Minibinder variants against the DNMT3L ADD domain

The target was the ADD domain of rat DNA (cytosine-5)-methyltransferase 3-like.

Target sequence: EVNVNQRNIEDICLCCGSLQVYAQHPLFEGGICAPCKDKFLETLFLYDEDGHQSYCTICCSGHTLFICESPDCTRCYCFECVDILVGPGTSERINAMACWVCFLCLPFSRSGLLQRRKKWRHQLKAFHDREGA

Starting binder sequence: NLTGRVRRRPVSPLSELLHRVEHLIIGIIIQLLLMLRDASNRGDYEMARRLNRILRLFDRIHQEHARLSREYHAIARRLGGYHPQ

Predicted starting complex, target first:
């Protein structure tokens, strides 16, 4: 039973848990540290043979990943990140679903500690233009 | 691509353990941060100071784990890239 105040999560890197936050994470409320900003940008357009991203959207790593089944989404999420940020048992619940769409594709913006940013596609593009140049 | 739900990439058992341990440490840090902010919001500044001390210790643990994990993966890559993840 923990307080889910979103301001607290802005003080931590969502990708790795570092307290040395460099910037706001572009997809979800929370921070991103400088090394993870680099990792996020490096992995942003890396795709596996199945047409989906090679690494977890949150931690930018991982080797066992849930794949979003929304037709226009290529994002993947590791089991560990969903259990930590959405809640215990989430990976088991997703694994039992016939069809799963991810936290950027759901009609609601909050899943546990994950709070999707308003206009996240615009924020991602701005982030990429600002940080990747 | 066609089977949509879970992709599994074969990795060494050590790479898998390093990933899991890193996420456990991240989970602990997140919970400590939430507890610290709740204590501060209640005005329990003694508890907030104690939680902050513990949080900094786990942040140090996390930094060392991340460094060692990078060293392992750098070694695995040099050995020919066979499941070096």
């Amino acid at each position: 039973e923990v307080n889910v105040n979103q301001r607290n999560i802005e003080d931590i890197c969502l990708c790795c848990g570092s307290l040395q936050v460099y910037a706001q994470h572009p997809l979800f409320e929370g921070g991103i540290c400088a090394p993870c900003k680099d990792k996020f940008l490096e992995t942003l357009f890396l795709y596996d043979e199945d047409g989906h991203q090679s690494y977890c959207t949150i931690c930018c790593s991982g080797h066992t990943l849930f794949i979003c089944e929304s037709p226009d989404c290529t994002r993947c999420y590791c089991f560990e990140c969903v259990d930590i940020l959405v809640g215990p048992g989430t990976s088991e619940r997703i694994n039992a679903m016939a069809c799963w769409v991810c936290f950027l594709c759901l009609p609601f913006s909050r899943s546990g500690l994950l709070q999707r940013r308003k206009k996240w596609r615009h924020q991602l593009k701005a982030f990429h233009d600002r940080e990747g140049a | 691509n066609l089977t949509g739900r879970v992709r599994r990439r074969p990795v060494s058992p050590l790479s898998e353990l390093l990933h899991r341990v890193e996420h456990l440490i991240i989970g602990i840090i997140i919970q400590l941060l939430l507890m610290l902010r709740d204590a501060s919001n209640r005005g329990d500044y003694e508890m907030a100071r104690r939680l902050n001390r513990i949080l900094r210790l786990f942040d140090r643990i996390h930094q060392e784990h991340a460094r060692l994990s990078r060293e392992y993966h750098a070694i695995a890559r040099r050995l020919g890239g066979y499941h070096p993840q």

Nothing here was measured: structures and binding effects alike were predicted by computation.

The first variant changed the binder's H to R at position 19 and L to T at position 34. Its predicted affinity was slightly lower than that of the starting design, which remained the reference, or best design so far. In the binder's first helix, H19 had packed against target H63 and hydrogen-bonded to E80. Arginine formed a salt bridge with target E80 and a hydrogen bond to S61, but left H63. Threonine lost the leucine's contact with target L113. Lost packing at either site may have outweighed the new polar bonds.

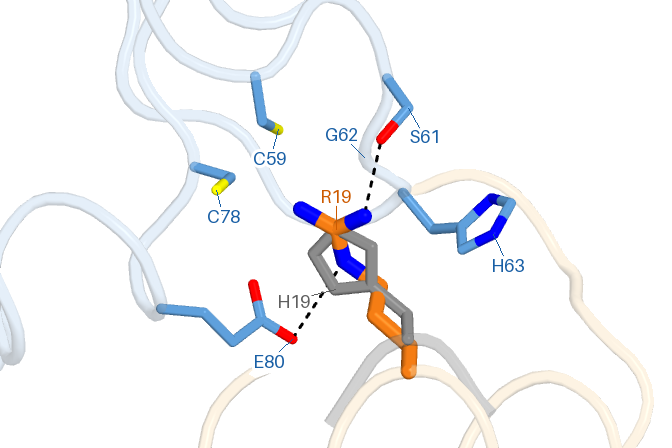
H to R at position 19 near target S61, H63 and E80, with the old side chain gray, the new one orange and target residues blue. Here and below, any dashes link polar atoms that lie close in one sampled model; the text goes by what most predictions agree on, which may be fewer bonds.

Mutating R to V at position 5, R to H at position 7 and H to A at position 23 gave a poorer predicted binder. On the binder's strand, R7 had formed salt bridges with target D48 and D50, whereas histidine contacted only T64. Valine lost the backbone pairing with target I67. In the first helix, alanine kept only E80 from the target patch of C59, C78, E80, C81 and I84. The binder also shifted, making the blame hard to divide.

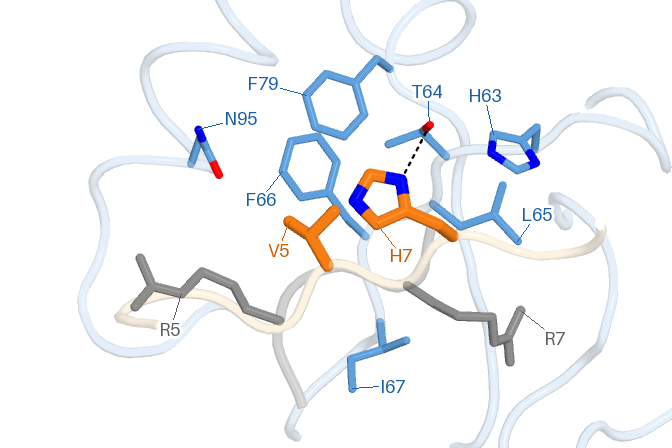
R to H at position 7 and R to V at position 5, with target T64, F66, I67 and F79.

The combination of N to Y at position 1, V to L at position 6 and H to K at position 19 was computed to be unfavorable. Tyrosine only grazed target A98, and leucine lay against target F66 and F79 as valine had. Lysine bonded to target S61 but gave up H63 and E80, a plausible source of the decline.

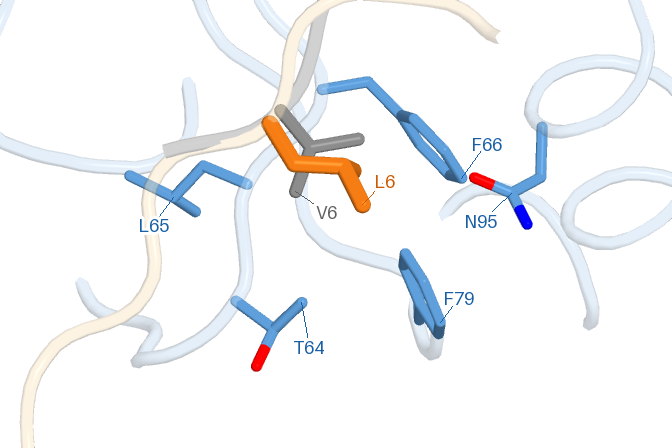
V to L at position 6, with target F66 and F79.

Changing I to M at position 29 and A to P at position 74 left predicted affinity about the same, and neither mutation was kept. The flexible methionine, in the first helix, exchanged contact with target I12 for G17 and L19, possibly an even trade. Position 74, in the second helix, had no lasting target contact before or after.

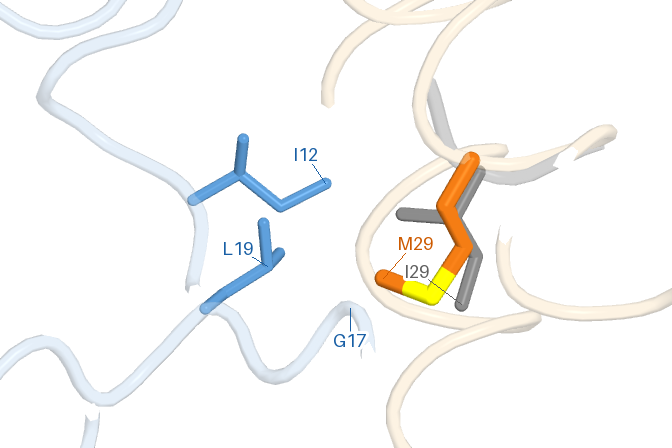
I to M at position 29, with target I12, G17 and L19.

Together, V to I at position 6 and H to M at position 23 were expected to hurt binding. Isoleucine preserved the contacts with target F66 and F79. Methionine lost target C59 and C78, and nearby binder H19 lost its hydrogen bond to target E80. The histidine ring may have fitted this patch better than a flexible chain did.

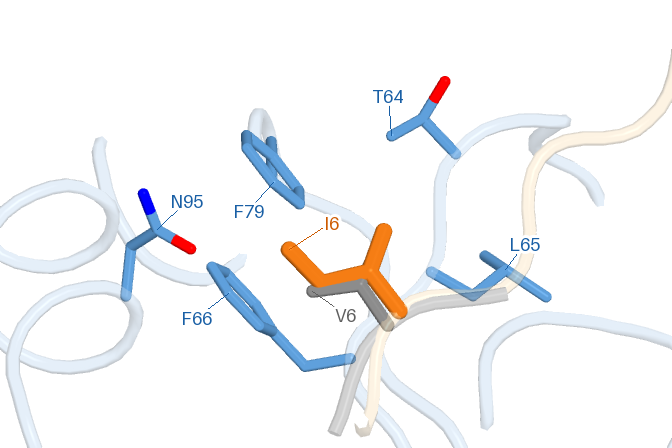
V to I at position 6, with target F66 and F79.

A variant with R to F at position 5 and L to F at position 34 was computed to be roughly neutral and was set aside. Binder F5 kept the backbone pairing with target I67 and packed among F66, I94, M97 and W100, but lost the arginine's hydrogen bonds to the target backbone at N95 and M97. Hydrophobic packing may have compensated for those bonds. Binder F34 met target L113 as leucine had.

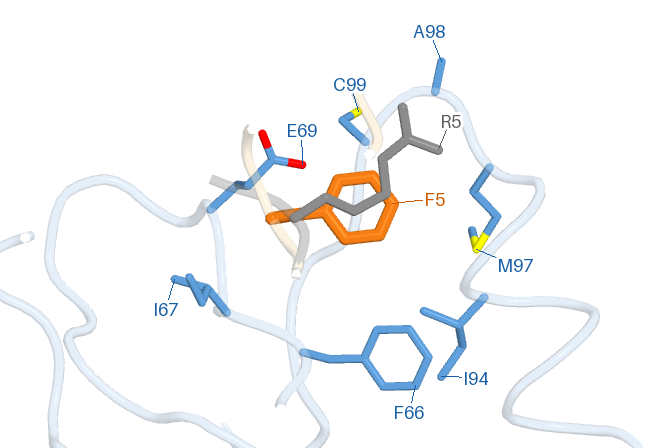
R to F at position 5, with target F66, I67, I94 and M97.

Predicted affinity was higher with T to P at position 3 and I to L at position 26, and this variant became the reference. In the first helix, leucine kept target C16 and reached I84 in place of G17, suggesting that its different branching suited this hydrophobic surface. Proline, like threonine, made no persistent target contact, although it may have stiffened the binder's opening loop. Neither mutation was tested alone.

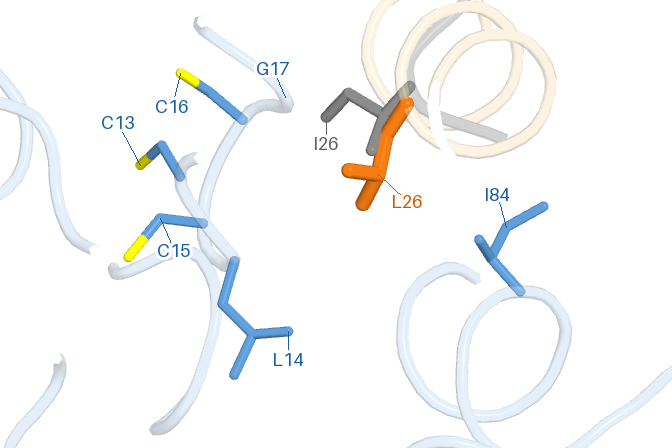
I to L at position 26, with target C16, G17 and I84.

On this reference, R to H at position 9 and L to S at position 33 made little difference to predicted affinity and were not retained. Just past the binder's strand, histidine replaced the salt bridge to target D48 with a hydrogen bond and kept the backbone pairing with target H63. Serine touched target I12 instead of R7, N8 and I9. The substitute contacts may have been enough to cover the losses.

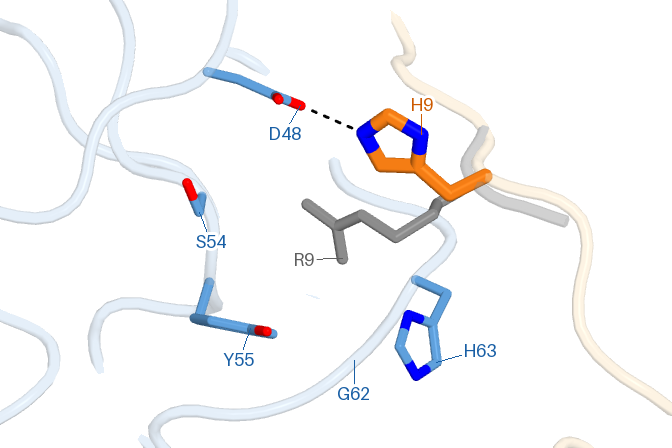
R to H at position 9, with target D48, S54 and H63.

The next variant carried S to I at position 40, A to L at position 48 and D to I at position 59. It was a far poorer predicted binder. Binder S40 and D59 had hydrogen-bonded to the target backbone at N5 and L19, respectively, which isoleucine side chains cannot do. Binder I40 and L48 now lay against target V4 rather than N5, while I59 stayed on target L19. Covering polar backbone without bonding to it may have been costly, though no single mutation could be blamed.

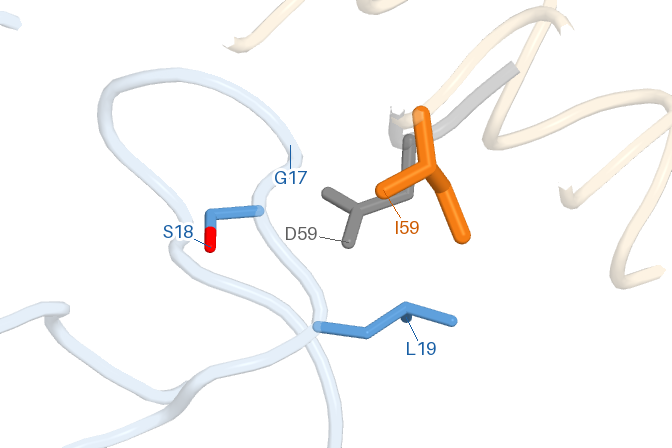
D to I at position 59, with target G17, S18 and L19.

Introducing V to W at position 6, L to F at position 34 and N to F at position 52 was computed to be slightly unfavorable. Tryptophan kept target F66 and F79 and added a hydrogen bond to N95, while binder F34 made fuller contact with target L113. In the second helix, F52 replaced a hydrogen bond to target R7 with packing. These mixed changes did not clearly explain the result.

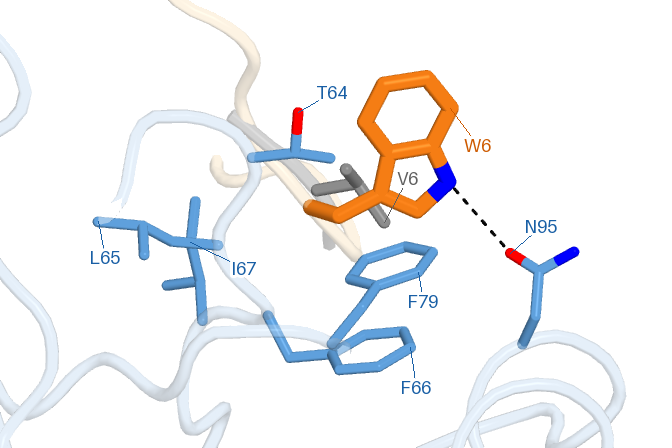
V to W at position 6, with target F66, F79 and N95.

The mutations E to R at position 22, L to V at position 36 and H to R at position 62 were together expected to help, and all entered the reference. Glutamate had only brushed target C16, whereas binder R22 packed against it and bonded to the backbone of target C15. From the second helix, R62 added contact with target G17 and a hydrogen bond to S18. The smaller valine kept target R7 but released N5 and Q6. The arginines' long reach and hydrogen-bond donors plausibly suited the target's C15 to S18 loop, though their share was not isolated.

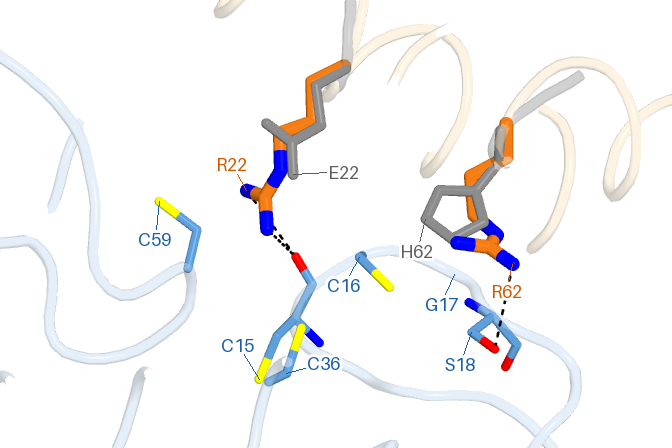
H to R at position 62 and E to R at position 22, with target C15, C16, G17 and S18.

With R to K at position 20, Q to R at position 31 and L to V at position 33, predicted affinity was essentially unchanged, so the reference stood. Lysine preserved the salt bridge to target E80, position 31 had no stable target contact either way, and valine met the same target R7, N8 and I12 as leucine. Similar chemistry apparently did a similar job.

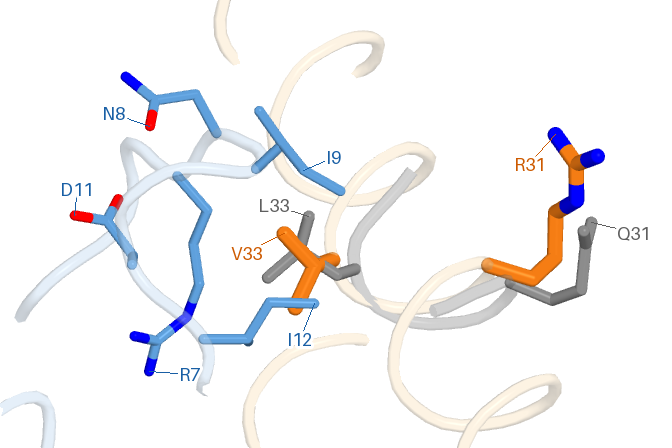
L to V at position 33 and Q to R at position 31, with target R7, N8 and I12.

Pairing I to M at position 29 with L to V at position 33 produced a slightly better predicted binder, which became the reference. Methionine kept target G17 and added L19, while valine retained the leucine's partners. Each mutation had appeared earlier in a neutral variant, so the small gain may have depended on context. This time, for instance, position 29 had no contact with target I12 to give up.

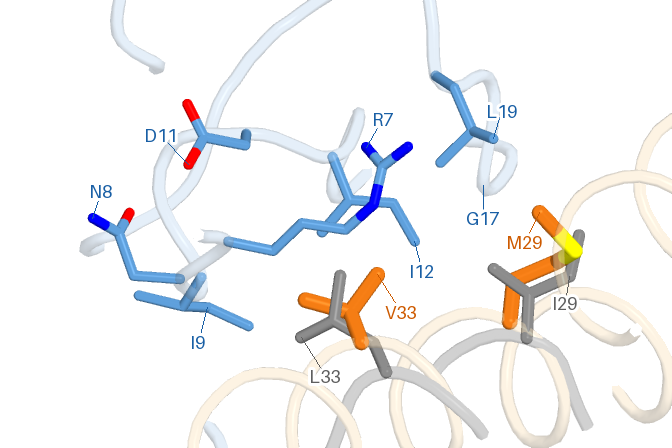
L to V at position 33 and I to M at position 29, with target R7, N8, I12, G17 and L19.

Changing R to D at position 8, R to Y at position 22 and M to Q at position 29 was expected to hurt slightly. Aspartate stayed on target T64 and added a hydrogen bond to it. Tyrosine kept the bond to the backbone of target C15 and also reached C59. Glutamine bonded to the backbone of target G17 but lost the hydrophobic contact with L19, which may have been the cost.

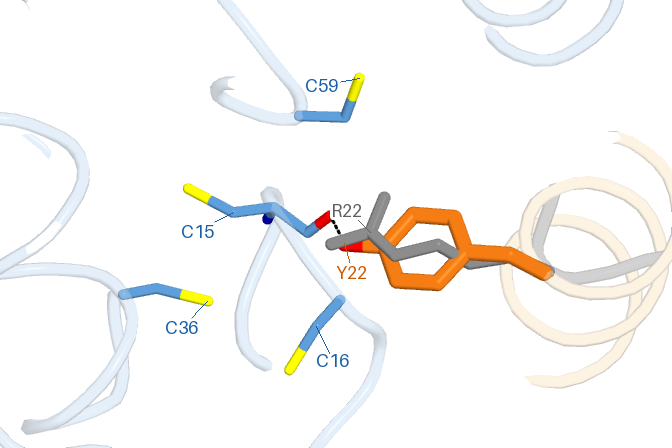
R to Y at position 22, with target C15, C16 and C59.

The best design therefore carried P3, R22, L26, M29, V33, V36 and R62, and its predicted affinity was far higher than that of the start.

Final binder sequence: NLPGRVRRRPVSPLSELLHRVRHLILGIMIQLVLMVRDASNRGDYEMARRLNRILRLFDRIRQEHARLSREYHAIARRLGGYHPQ

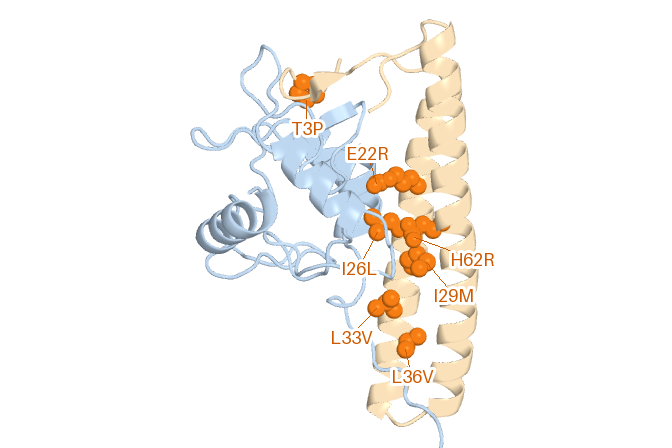
The final complex, with the target pale blue, the binder pale orange and side chains that differ from the start as orange spheres.

The predictions favored a binder whose residues 5 to 9 paired with the target backbone, with arginine at position 7 facing target D48 and D50 and valine at position 6 against target F66 and F79. In the helices, they favored histidines at positions 19 and 23 around target E80, hydrophobic side chains at positions 26 and 29, and long hydrogen-bond donors at positions 22 and 62 beside the target's C15 to S18 loop. Binder positions 5, 9, 20 and 33 tolerated some change. Because mutations came in groups, the cautions were likewise inferences: the predictions disfavored enlarging binder V6, replacing binder R7, H19 or H23 and, most strongly, placing bulky hydrophobic residues together at positions 40, 48 and 59, where serine and aspartate had bonded to the target backbone.